Interviewer: The target is a cupredoxin domain-containing protein from Tateyamaria, with this sequence: MKRAIFTGTVVTALIFATTAMAAEHNILILPDTYFPETTYLNPGDTVKFINISGDEHTIIAANEAWTIGPLDAEEEYSMVVDSEIERTFHNANAINSDGTYAVTGDISFDASPVN

The starting minibinder is: SRREKIKEAIKEVLEDEDEEEEYKELSDDEFEEIIDEFEELTKNGEYSKKEIKKLAKFLIKKILAKQ

Predicted complex (target, then binder):
Amino acid sequence: MKRAIFTGTVVTALIFATTAMAAEHNILILPDTYFPETTYLNPGDTVKFINISGDEHTIIAANEAWTIGPLDAEEEYSMVVDSEIERTFHNANAINSDGTYAVTGDISFDASPVN
Amino acid sequence: SRREKIKEAIKEVLEDEDEEEEYKELSDDEFEEIIDEFEELTKNGEYSKKEIKKLAKFLIKKILAKQ
């Protein structure tokens, strides 16, 4: 006669359906800029680089921390952004005459939840 | 809606400087194609008015280059 306790179990199953679904953020590769130039996201989210520039592009992070590509025109690449990743990146193929990168993108955690 | 904000931004670009000439060169199908592509490319982001206009200008130029 002590089976009435199962009433609580149903609620627990619904709570598990709310665990984090990482958001996906597009970063568009244009001929002379990343769009947006600064992408606001939370650690654990995914970025998707989409090359709509019409040319092949390679992305290189500051200090060569990571690289993506080469991406052909219309090619896409997704990666998870964790809290340790280098968040400044450049178009490796767009270099000024003085040797500096001409095109820079940034990832920012500024909109992250406050602990 | 997002689609209406995108449409408004495209219209602002078309009305601004030399947009009368560019407007005459866009068919209704091309206009809808730009809106659809813009909407897909921006589906998960928030963008400033300046950023929206920049992308709109790029997409308009891209479609006109195919003519």

Designer: Every structure and outcome here comes from predicting and comparing interfaces, not from measurement.

Interviewer: What happens with K to Y at position 43 and E to I at position 51 of the binder?

Designer: Predicted binding is much weaker, so the starting design remains our reference, the best so far. There, loop residue K43 has no lasting contact, while E51 in helix 3 rests on the target's F35. The variant cannot be placed reliably, and neither change can be blamed alone.

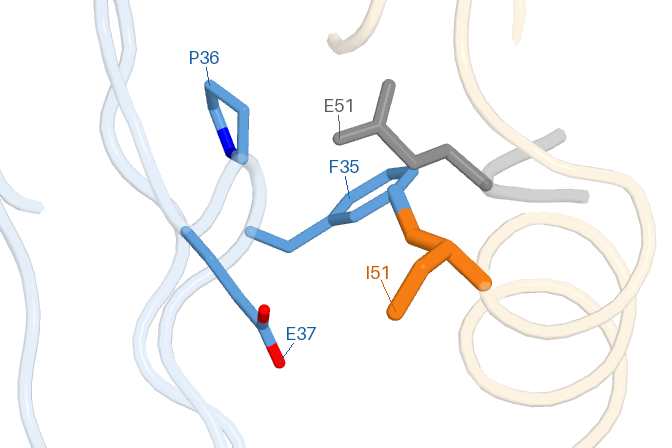
E to I at position 51, with the old side chain gray, the new one orange, and target residues F35, P36 and E37 blue. Dashes in these pictures mark polar contacts in a single prediction; the text counts only contacts that most of the models share.

Interviewer: And S to T at position 27?

Designer: It is predicted to be tolerated, without gain. Neither side chain engages the target from this loop, and S27 stays.

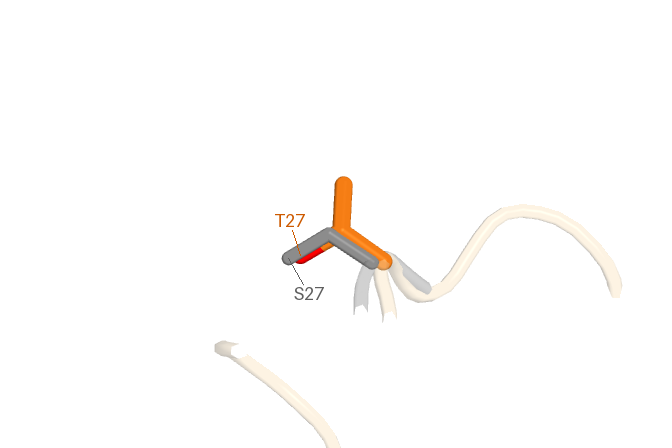
S to T at position 27, with no target residue nearby.

Interviewer: What about L to W at position 55 with F to M at position 58?

Designer: The calculation strongly disfavors the pair. In the reference, L55 lies against the target's L28 and F35, and F58 against its L30, P31 and I52. Tryptophan may crowd this hydrophobic patch, or methionine may cover it poorly, but there is no dependable pose to inspect.

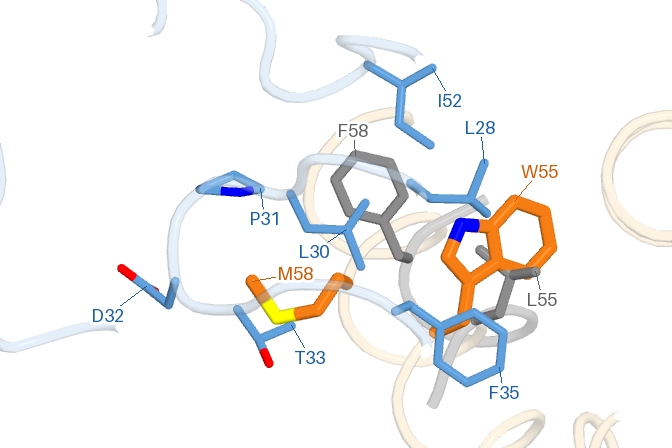
L to W at position 55 and F to M at position 58, near target residues including L28, L30, F35 and I52.

Interviewer: How do T to A at position 42 and K to R at position 62 fare?

Designer: Predicted affinity is about the same, and the reference stands. A42 settles against the target's F35, which T42 only grazes, and arginine preserves lysine's salt bridge to the target's E74.

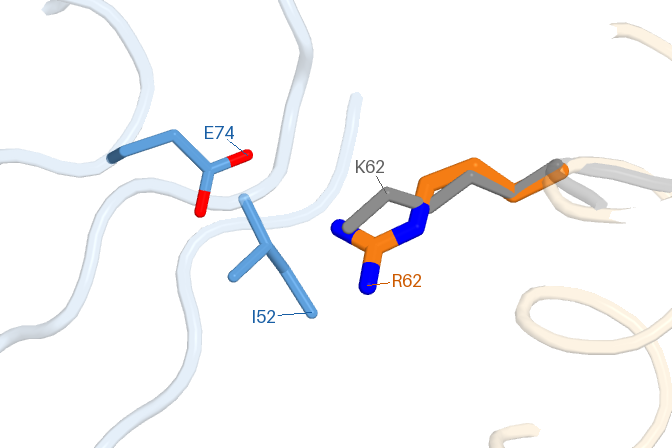
K to R at position 62, with target residues I52 and E74.

Interviewer: What does E to K at position 20 do?

Designer: The calculation is indifferent, so E20 stays. This loop position has no persistent target contact with either charge.

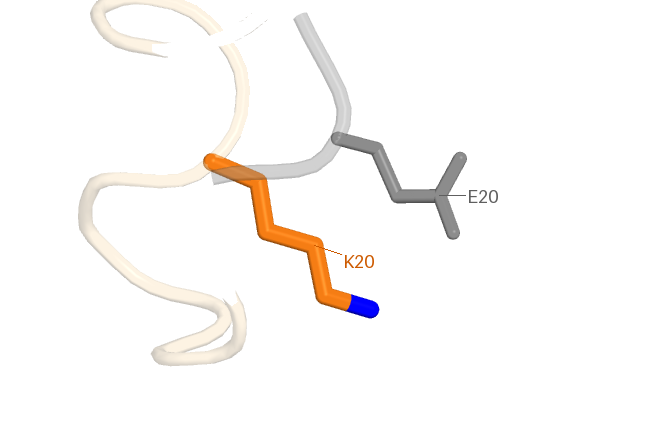
E to K at position 20, with the old binder overlaid on the new pose and no target residue nearby.

Interviewer: And E to F at position 51?

Designer: That is predicted to be severely damaging. E51 meets the target's F35, so an aromatic partner might seem suitable, yet no reliable pose emerges. Together with the isoleucine design, this suggests the site does not suit bulky hydrophobic residues.

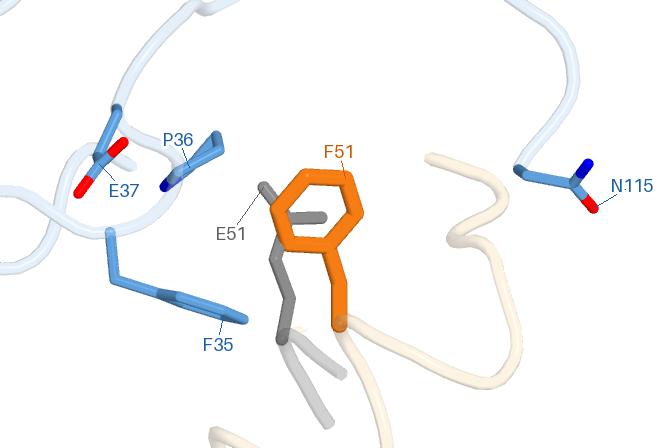
E to F at position 51, with target residues F35, P36, E37 and N115.

Interviewer: What about N to I at position 44?

Designer: Predicted affinity decreases. N44 lies against the target's E24 and hydrogen-bonds to its backbone, whereas isoleucine only brushes E24 and neighboring H25. Losing that bond probably contributes.

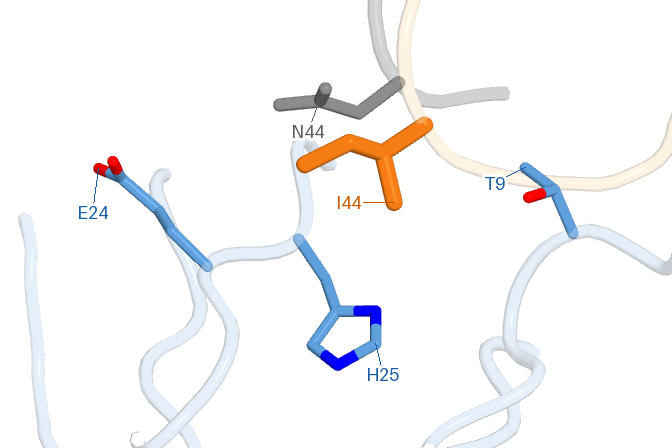
N to I at position 44, with target residues T9, E24 and H25.

Interviewer: Suppose we combine K to R at position 11, K to A at position 43 and E to D at position 51?

Designer: This design is predicted to bind more weakly. Positions 11 and 43 stay off the target, while D51 touches its P36 as well as F35. The pose shifts, bringing T42 onto the target's F35 and costing N44 its packing against the target's E24. The cause is not isolated, and the starting design is still the reference.

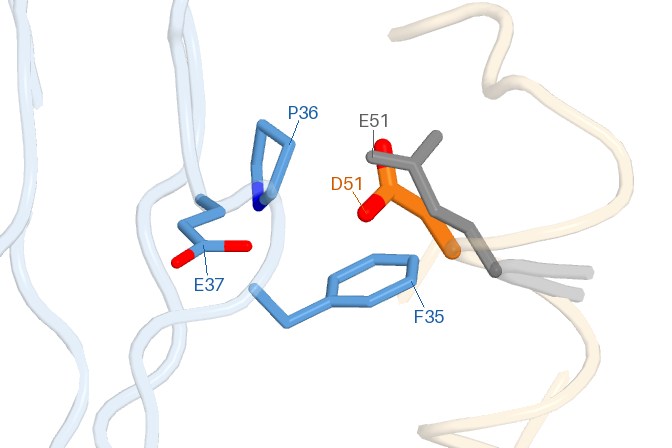
E to D at position 51, with target residues F35, P36 and E37.

Interviewer: What does G to I at position 45 do?

Designer: Predicted affinity increases greatly, and this becomes the reference. Glycine makes no stable contact, but isoleucine reaches from the loop to the target's N26, L28, F35 and P36, probably burying a largely hydrophobic surface.

Nearby, T42 gains contact with the target's F35, E51 with its P36, and E46 hydrogen-bonds to its S112. L41 loses a backbone hydrogen bond to the target's N26, and N44 loses its hold on the target's E24, so those interactions appear dispensable in this arrangement.

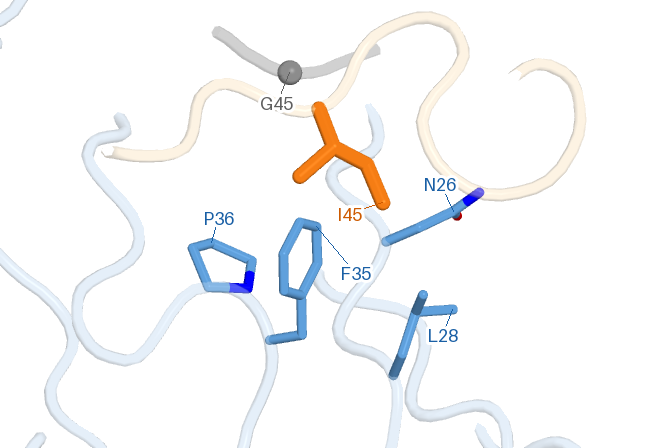
G to I at position 45, with target residues N26, L28, F35 and P36.

Interviewer: How about K to M at position 49 with E to D at position 51?

Designer: Predicted binding is essentially unchanged, and neither is kept. Position 49 remains outside the interface. The shorter D51 still meets the target's F35 and P36 and hydrogen-bonds to the backbone of its E37, while staying near that residue's like charge.

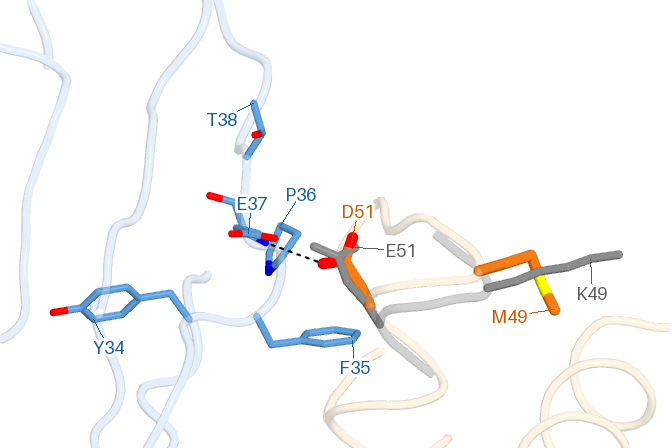
K to M at position 49 and E to D at position 51, with target residues Y34 through T38.

Interviewer: And L to V at position 41, E to Q at position 46 and F to I at position 58?

Designer: Together they are predicted to be very damaging. V41 sits more firmly on the target's L28, but Q46 loses the hydrogen bond to its S112. I58 keeps the target's L30 and P31 while giving up its I52 and S53. Either loss could matter.

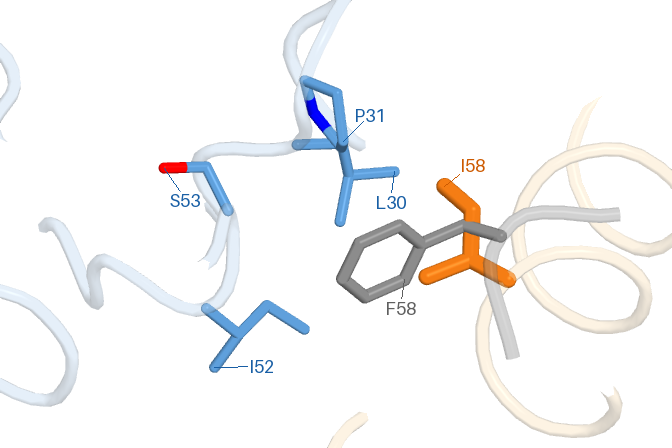
F to I at position 58, with target residues L30, P31, I52 and S53.

Interviewer: What comes of K to V at position 57 with K to R at position 62?

Designer: They are predicted to be tolerated, but are not carried forward. Neither lysine holds the target in this reference. Valine adds no contact, and arginine merely skims the target's I52.

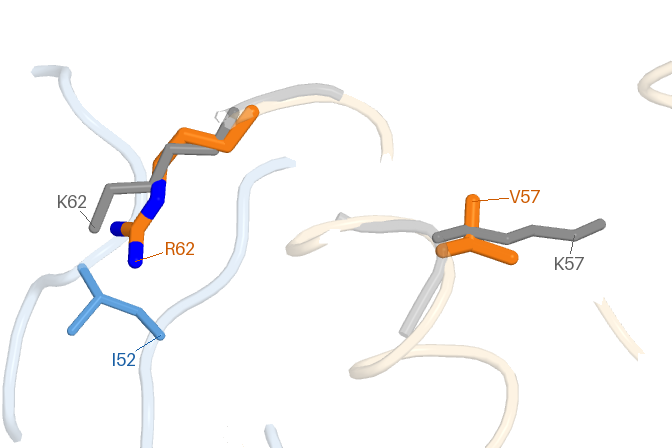
K to V at position 57 and K to R at position 62, with target residue I52.

Interviewer: And Q to H at position 67?

Designer: Predicted affinity holds level, so Q67 stays. The binder's terminal residue has no regular target contact in either form.

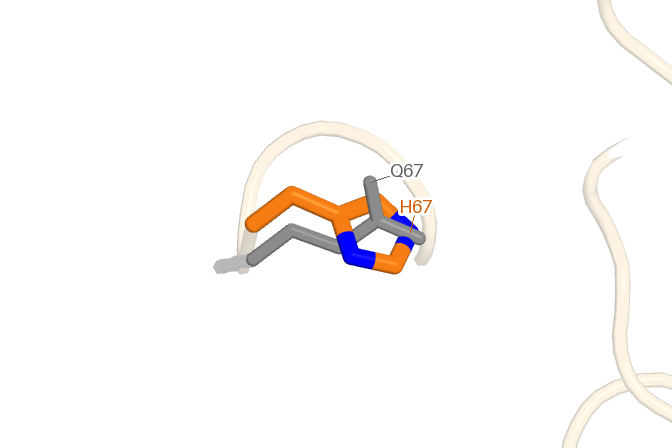
Q to H at position 67, with no target residue nearby.

Interviewer: What about I to L at position 45?

Designer: The design is predicted to bind far more weakly. Leucine touches the same target residues, N26, L28, F35 and P36, so the contacts do not explain it. Isoleucine branches closer to the backbone, which may fit the surface or steady the loop better.

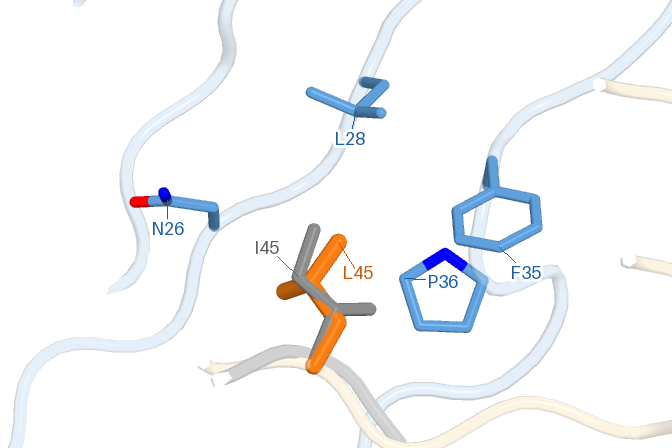
I to L at position 45, with target residues N26, L28, F35 and P36.

Interviewer: How do E to P at position 46 and F to H at position 58 fare?

Designer: The calculation disfavors them. Proline loses the hydrogen bond to the target's S112. H58 retains phenylalanine's partners and adds a hydrogen bond to the target's I52 backbone, while K62 regains its salt bridge to the target's E74. The lost bond, a constrained loop or a more polar ring may outweigh those gains.

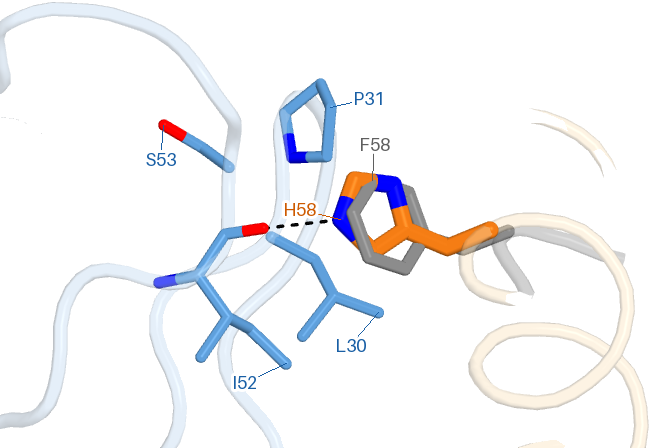
F to H at position 58, with target residues L30, P31, I52 and S53.

Interviewer: And T to I at position 42?

Designer: Predicted binding is weaker. Both residues lean on the target's F35 from helix 2, so the contacts leave the reason open.

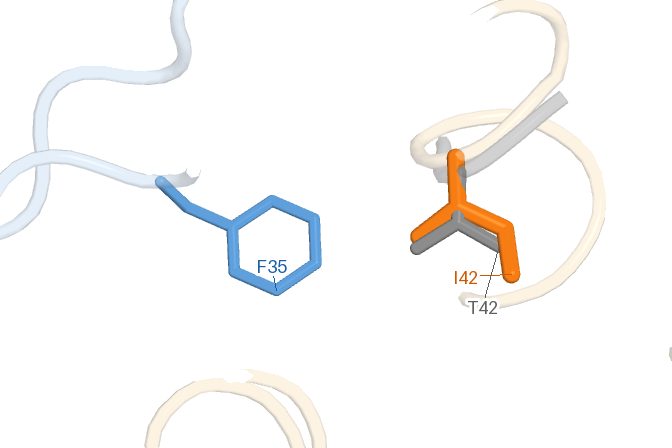
T to I at position 42, with target residue F35.

Interviewer: What does K to R at position 5 do?

Designer: It is predicted to be neutral, and the reference stands. Neither residue engages the target from helix 1.

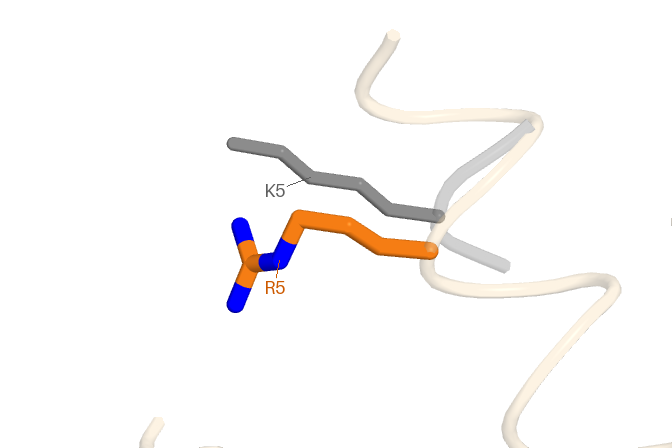
K to R at position 5, with no target residue nearby.

Interviewer: What about I to V at position 10, E to K at position 32 and E to D at position 51?

Designer: The combination is predicted to be advantageous, and all three enter the reference. Positions 10 and 32 stay clear of the target, and D51 keeps contact with its F35, P36 and E37 backbone. That does not explain the gain. Aspartate also appears in a disfavored design and a neutral one, so it cannot take the credit.

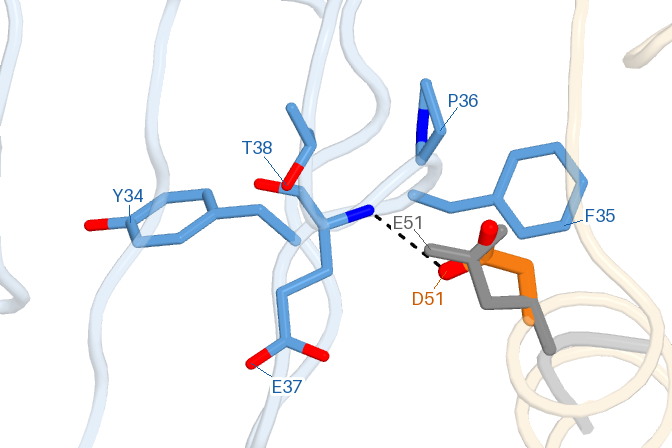
E to D at position 51, with target residues Y34 through T38.

Interviewer: And I to V at position 35 with I to A at position 52, both on the binder?

Designer: This design is predicted to bind more tightly and becomes the reference. Binder position 35 makes no lasting contact, and position 52 only grazes the target's F35, before and after. Smaller side chains might let the helices settle differently, but the contacts show no cause.

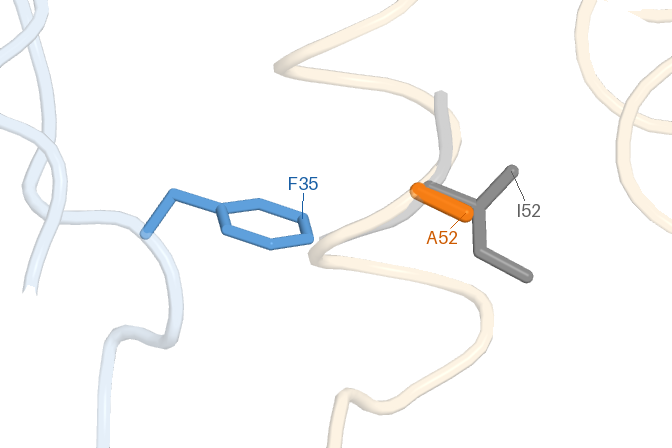
I to A at binder position 52, with target residue F35.

Interviewer: Which design is best overall?

Designer: That one, with much stronger predicted binding than the start and a confidently modelled interface. It carries V10, K32, V35, I45, D51 and A52: SRREKIKEAVKEVLEDEDEEEEYKELSDDEFKEIVDEFEELTKNIEYSKKDAKKLAKFLIKKILAKQ

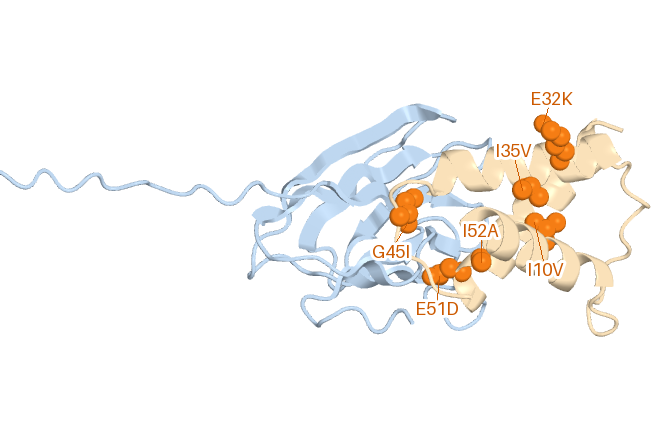
The final complex, with the target pale blue, the binder pale orange and side chains that differ from the start as orange spheres.

Interviewer: What does this target want from a binder?

Designer: The predictions favor closely fitted hydrophobic cover around the target's L28, L30 and F35. The clearest preference is isoleucine at binder position 45, well ahead of glycine or leucine. T42, Y47 and L55 also surround the target's F35, and F58 spans its L30, P31, I52 and S53. Support for L55 and F58 comes only from combined changes, and Y47 is never varied.

At the polar edge, they favor aspartate or glutamate at position 51, hydrogen-bonded to the target's E37 backbone, and the final model pairs that residue's charge with binder K50 and K54. They argue against bulky hydrophobic residues at 51 and isoleucine at 42, and suggest caution in replacing E46. Surface swaps away from the interface make little predicted difference on their own.